# Mutating a minibinder against the phosphatase KdsC

The target was 3-deoxy-D-manno-octulosonate 8-phosphate phosphatase KdsC, from Planctomycetota.

Target sequence: MNLPERLARIEMLVCDVDGVLTDGRIVYTDRGDEIKAFHVRDGSGLKLWTSLGKHAGIITGRRSAIVERRAEELGIHAVVQGAADKKAALVQMLAQLGLKREEVCVVGDDIVDLPMLRVAGLAVAVADACLEAKEDADYVTQAPGGGGAVREVIELILRAQGSWQAIVARYRE

Starting binder sequence: SEEAEILKAANERYQRLKKEKGLSAKSLYFFIYFDEDDNTYYFKLYRDKNGKDDDEKLKAEAKLKKKN

Folding the sequences together gives this model.
């Protein structure tokens, strides 16, 4: 199946957090509080995505209240944190939503994401992903993790589905 | 895997609560995390239909102990 055919079928976007929605840095204060920095274009892209009735999910091996807060802000209702088996997490998330593997796009950056990337209908690696993630990806973004990579993927999918120009036209009115 | 079975059980419980509570798609809330300190999965399965907690939406937390 070629890239346009894969893009046409996508109804769900599943992302890792660190290195995908963020630039991959783990930042602590001297009190042990964690800080995560998200890109506003990823946020606006995800809000647009969910407003169109598409699904979004997060699967991460780490655990953070920051991730829960961000997911709620963006209307992302499917979140698995502390996942040791990301393939299993993805399979159960799809079952929850009644979606097929062919309908999910996974965005990853590192070897822990390979189990998801290899079963996704569309596998995407961010620009600064490791070699192995890029090798297993159907598409590699130009933007790095935390730098708008997820927004780039959303635009790619919506353009392929014929939706993007109508959305832009509304803002140009 | 054992994690896969736990996640499946969590999803089955979520589906039951969704039916019992009459939840809509906007009320769906499926957060799962693993706590290494007590070797237990914790999950939040839905929020209140009226959305009137403190953001605050009613959430049910439950715990599924990881088997040895």

Every structure and binding outcome here came from a computed prediction of the interface, not from measurement.

## 1. L7K

Relative to the starting design, L7K was predicted to weaken the association with the target. It put a charge in place of Leu7, in the binder's first helix. Neither version could be placed reliably on the target, so no contacts explained the result. The starting design remained the template, the best design so far.

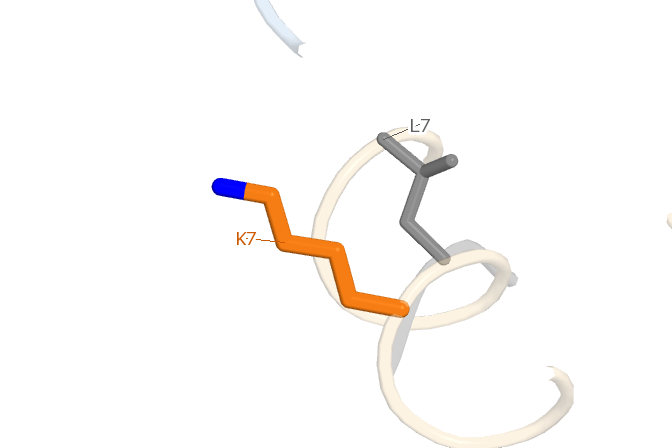
L7K, with the old binder laid onto the new pose, the old side chain gray and the new one orange; target residues, otherwise blue, are too distant to be drawn. Dashes in these pictures mark polar contacts in a single prediction; a bond that most other predictions lack is treated as absent in the text.

## 2. L7F

For L7F, the computed call was better. The binder now took a defined position, with Phe7 against the target's Val80, Ala83, Ala88, Ala89 and Gln92. These mostly small, nonpolar residues probably offered a patch that a broad ring covered better than leucine. This mutant became the template.

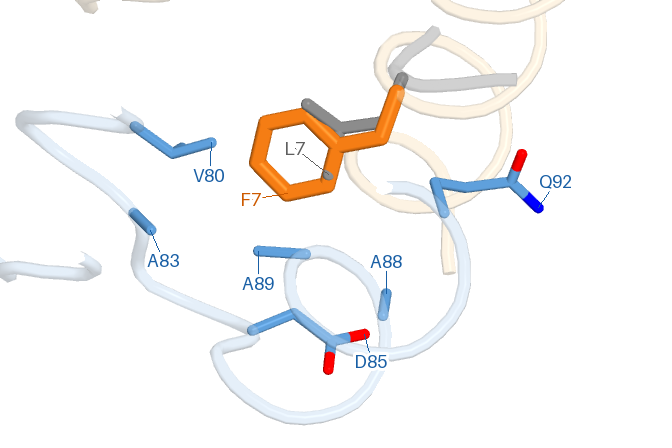
L7F with target Val80, Ala83, Ala88, Ala89 and Gln92.

## 3. F7A+A25S

Carrying F7A+A25S, the binder was severely impaired in predicted binding compared with the template. Its Phe7 had covered the nonpolar patch, while Ala25, in a loop, had only grazed target His77. The mutant had no dependable pose and was discarded. Losing the ring was the likelier cause, although the mutations were not separated.

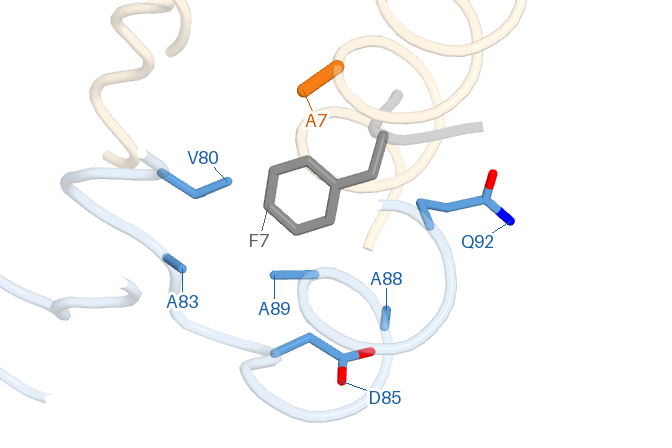
F7A, laid onto the earlier design's pose, with target Val80, Ala83, Ala88, Ala89 and Gln92.

## 4. Q15L+Y41F

Q15L+Y41F was flagged for a predicted affinity gain. In the binder's first helix, Gln15 had hydrogen-bonded to the backbone of target Gln96, a residue that Leu15 only brushed. In the second strand, Tyr41 had made no lasting contact, and Phe41 just reached target Gln81 and Gly82.

Elsewhere, hydrogen bonds appeared from the binder's Lys26 backbone to target His77 and from binder Tyr46 to target Glu72. Binder Tyr33 left target Gln81, and binder Asp35 lost its salt bridge to target Arg63. The benefit may have been indirect, and neither mutation could be credited alone. Both entered the template.

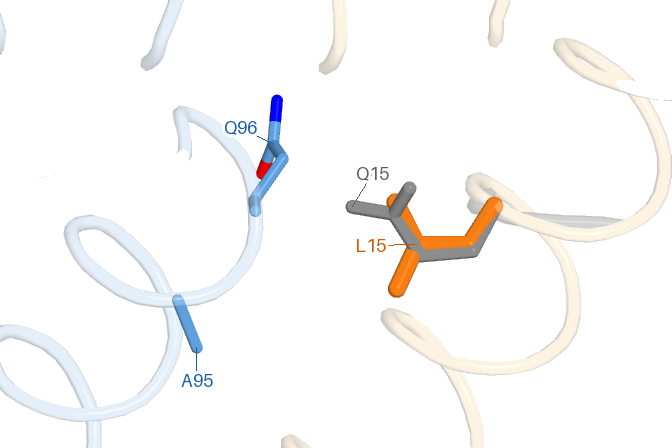
Q15L with target Ala95 and Gln96.

## 5. A25P+F34Y

In summary, A25P+F34Y was a predicted setback. Binder Pro25 lost the light contact that Ala25 now made with target Leu97. In the first strand, Tyr34 behaved like Phe34, pairing its backbone with target Gln81 and lying against Gly82.

The Asp35 salt bridge returned, but binder Lys26 lost its bond to target His77, and binder Tyr29 stopped packing against target Glu72. Proline may have constrained the neighbouring loop backbone, though the new hydroxyl could also have contributed. The template was kept.

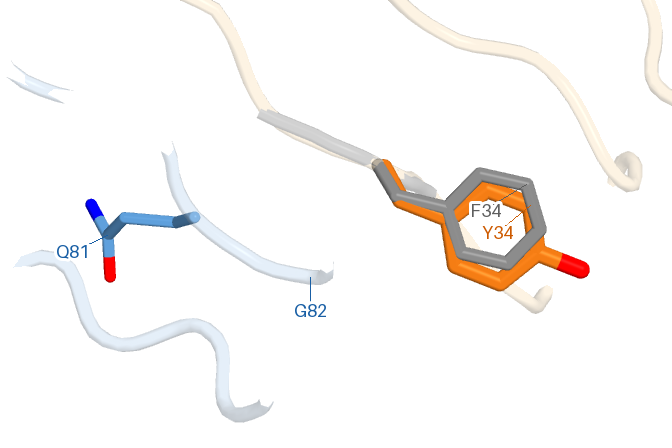
F34Y with target Gln81 and Gly82.

## 6. F31Y+K44H

F31Y+K44H was evaluated for its modelled effect on binding, and the call was unfavorable. Phe31, in the binder's first strand, had rested on target Glu68, Ala71, Glu72 and Val79. Tyr31 exchanged Ala71 for Ala78 and hydrogen-bonded to the target backbone at Glu72 and Ile76, while binder Tyr29 shifted its packing from target Glu72 to Gly75.

In the second strand, His44 lost the salt bridge that Lys44 had made with target Glu68. Histidine is shorter and mostly uncharged, and the new hydrogen bonds may not have repaid that loss. Neither mutation was retained.

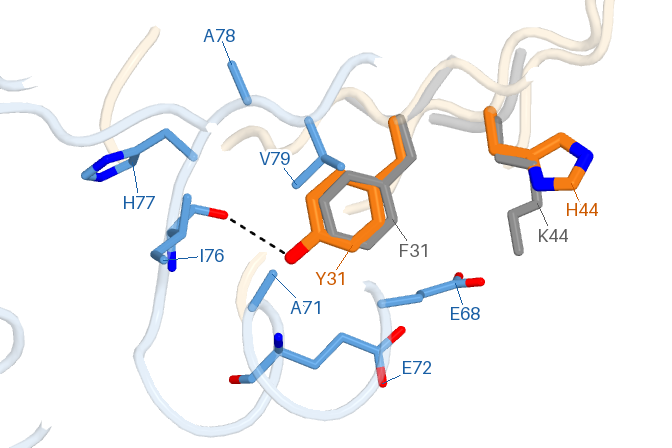
F31Y+K44H with target Glu68, Ala71, Glu72, Ile76, Ala78 and Val79.

## 7. Y33L

Relative to the template, Y33L greatly weakened the predicted association. Tyr33, in the binder's first strand, had lain against target Arg63. Leu33 met target Gln81 instead, and binder Phe30 gained contact with target Ala78. Leaving Arg63 may have been costly, and a purely nonpolar side chain may have suited these polar neighbours poorly. The mutant was dropped.

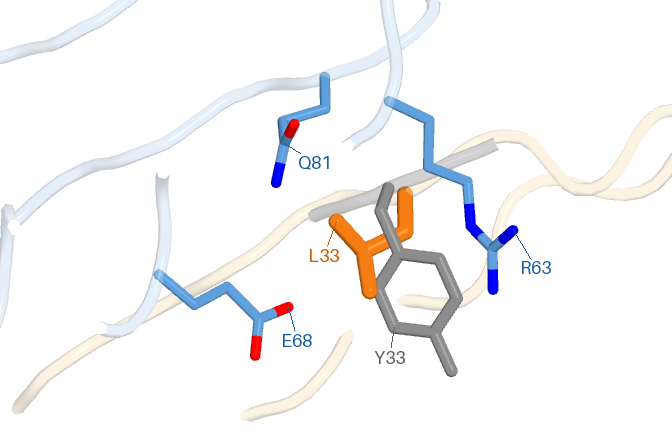
Y33L with target Arg63, Glu68 and Gln81.

## 8. F7M

The computed call on F7M was far worse. Without the binder's ring on the patch around target Val80 and Ala88, no reliable pose remained. Methionine is hydrophobic but flexible. Together with leucine, lysine and alanine at this position, it suggested that a flat, rigid surface mattered beyond hydrophobicity. Phe7 stayed.

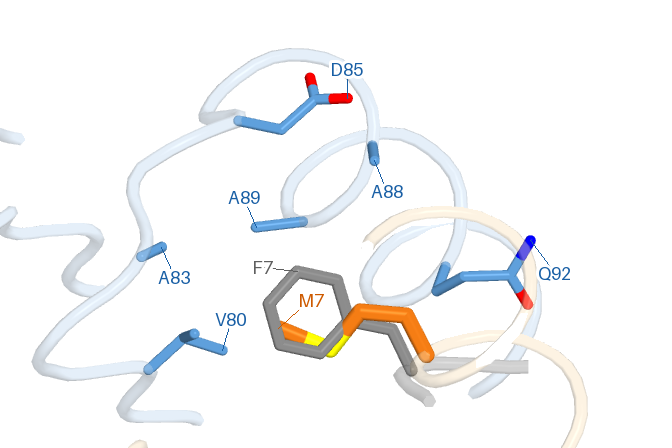
F7M with target Val80, Ala83, Ala88, Ala89 and Gln92.

## 9. I32L+Y33S

With I32L+Y33S, the binder was expected to bind much more poorly than the template. Ile32, in its first strand, had formed backbone hydrogen bonds with target Val79 and Gln81 and packed against Val80, while Tyr33 had contacted target Arg63. The mutant could not be placed with confidence and was set aside. Both replacements favor strands less than the originals, so the pairing may have suffered, but their separate effects were unknown.

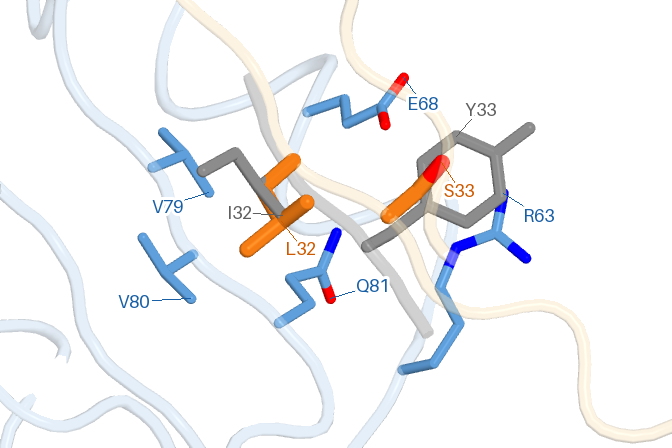
I32L+Y33S, laid onto the earlier design's pose, with target Arg63, Val79, Val80 and Gln81.

## 10. F34M

F34M was flagged for a large predicted affinity loss. Binder Phe34 had paired with target Gln81 and covered Gly82, whereas the mutant found no convincing pose. Glycine leaves the backbone exposed, and a flat ring probably covered it better than a flexible chain. The template kept Phe34.

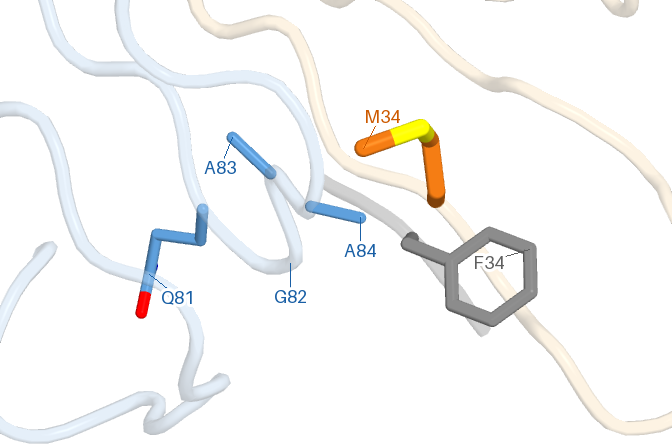
F34M with target Gln81, Gly82, Ala83 and Ala84.

## 11. A4Y

A4Y amounted to a major setback in the prediction. Ala4, in the binder's first helix, had scarcely reached target Ala88. Tyr4 packed against it and hydrogen-bonded to target Gln92, so the contacts did not explain the loss. Added bulk one turn from binder Phe7 might have disturbed how the helix sat. Ala4 was retained.

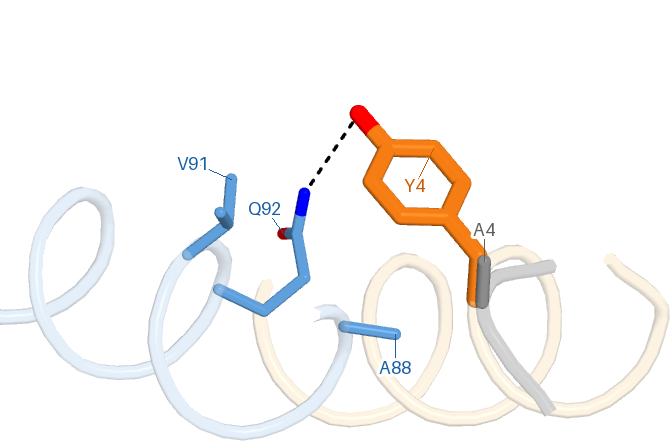
A4Y with target Ala88, Val91 and Gln92.

## 12. I32V

When I32V was assessed for predicted binding, the call was unfavorable. Binder Val32 preserved the backbone bonds to target Val79 and Gln81 and the contact with Val80. Binder Asp35 regained its salt bridge to target Arg63, but binder Tyr29 came away from target Ile76. Valine suits strands but is one carbon smaller, so it may have packed less fully. The template was unchanged.

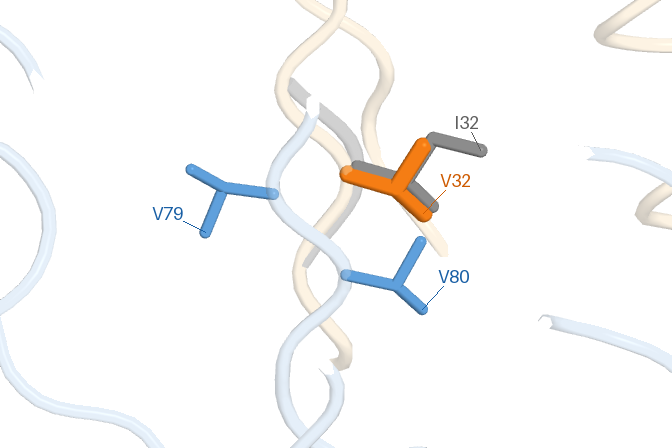
I32V with target Val79 and Val80.

## 13. E3Q+F30G

Compared with the template, E3Q+F30G sharply weakened the modelled association. Glu3, in the binder's first helix, had lain against target Ala84 and Asp85 and hydrogen-bonded to their backbone. Phe30, in the first strand, had paired with target His77 and Val79 and touched Gln96.

The mutant had no trustworthy pose and was rejected. Glycine probably loosened the strand as well as removing a ring, although the lost charge could also have mattered.

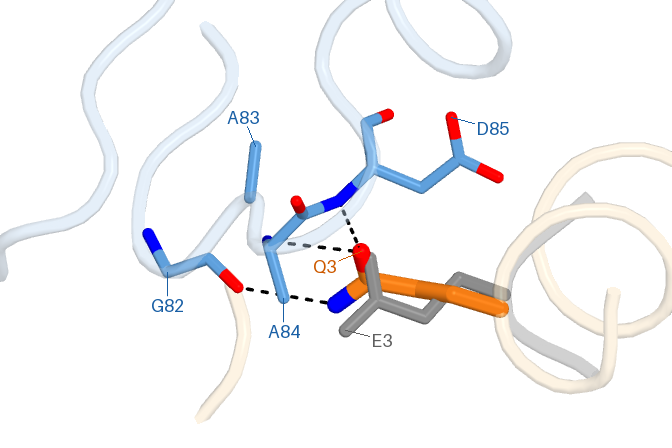
E3Q with target Gly82, Ala83, Ala84 and Asp85.

## 14. Y33T+Y46K

For Y33T+Y46K, the predicted verdict was better. Binder Thr33 kept tyrosine's contact with target Arg63, which leucine had lost, and added Gln81. Threonine is polar and favors strands, which plausibly suited this site. In the second strand, Lys46 replaced the hydrogen bond and packing of Tyr46 at target Glu72 with a salt bridge.

Binder Asp35 recovered its bridge to target Arg63 and binder Tyr29 reached target Gly75, while binder Phe31 left target Ala71. The gain could not be assigned to either mutation, and both joined the template.

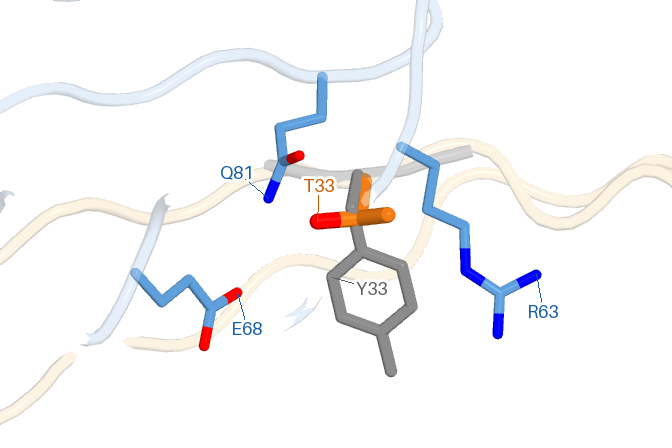
Y33T with target Arg63, Glu68 and Gln81.

## 15. N11G

Carrying N11G, the binder improved on the template in predicted binding. Asn11, in its first helix, had packed against target Gln96, whereas Gly11 only skimmed Gln92 and Gln96. Binder Lys8 also lost contact with target Gln92, and binder Tyr29 with target Gly75.

These losses did not account for the gain, and glycine usually destabilizes helices. Removing the side chain perhaps relieved crowding. This mutant became the template.

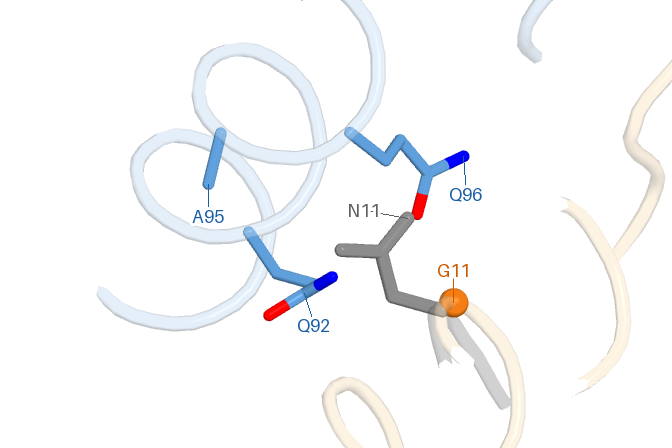
N11G with target Gln92, Ala95 and Gln96.

## 16. K18L+F34Q

K18L+F34Q was flagged for a steep fall in computed affinity. In the binder's first helix, Leu18 lost the faint contact of Lys18 with target Gln96. Binder Gln34 kept the contacts with target Gln81 and Gly82 and added hydrogen bonds to Arg63. Binder Glu36 also reached that arginine, and binder Tyr29 met target Gly75.

However, the Asp35 salt bridge disappeared, as did hydrogen bonds from binder Tyr29 and Asp48 to target Glu72 and His77, respectively. Given F34M, the missing ring was a plausible cause, though K18L was not tested alone. The template stood.

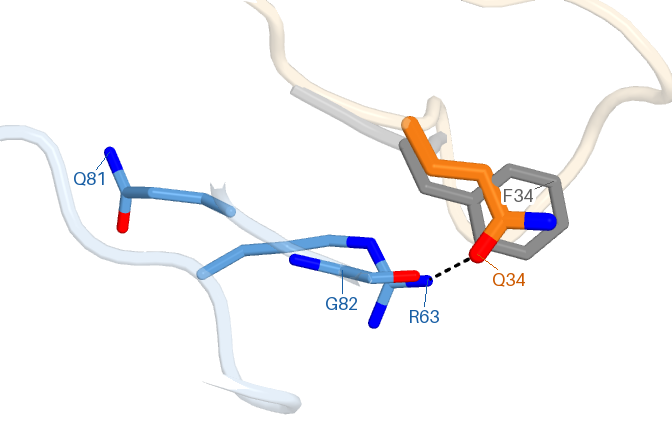
F34Q with target Arg63, Gln81 and Gly82.

## The resulting design

The best design was mutant 15, which carried L7F+N11G+Q15L+Y33T+Y41F+Y46K. It had a confidently modelled interface and was predicted to bind far better than the start.

Final sequence: SEEAEIFKAAGERYLRLKKEKGLSAKSLYFFITFDEDDNTFYFKLKRDKNGKDDDEKLKAEAKLKKKN

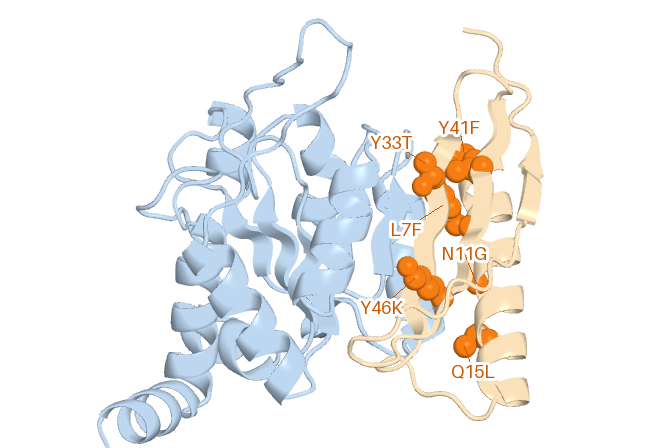
The whole final complex, with the target pale blue, the binder pale orange and the side chains that differ from the start as orange spheres.

## What the target wanted

The predictions favored a binder strand, Phe30 to Phe34, paired through its backbone with target His77, Val79 and Gln81. Along it, they preferred isoleucine at position 32 against target Val80 and phenylalanine at 34 over target Gly82. On the helix, they favored Phe7 on the nonpolar patch and small residues at positions 4 and 11, while Glu3 bonded to the target backbone at Ala84 and Asp85.

On the polar side, the favored design set Thr33 and Asp35 against target Arg63, and matched Lys44 and Lys46 to target Glu68 and Glu72. The Asp35 bridge was a poor guide by itself, since it also appeared in rejected mutants.

The predictions argued against removing the rings at binder positions 7 and 34, shortening Ile32, or placing leucine at 33 or tyrosine at 4. Glycine at 30, proline at 25 and histidine at 44 were also suspect, though tested only alongside other mutations. Extra contacts alone did not ensure better predicted binding.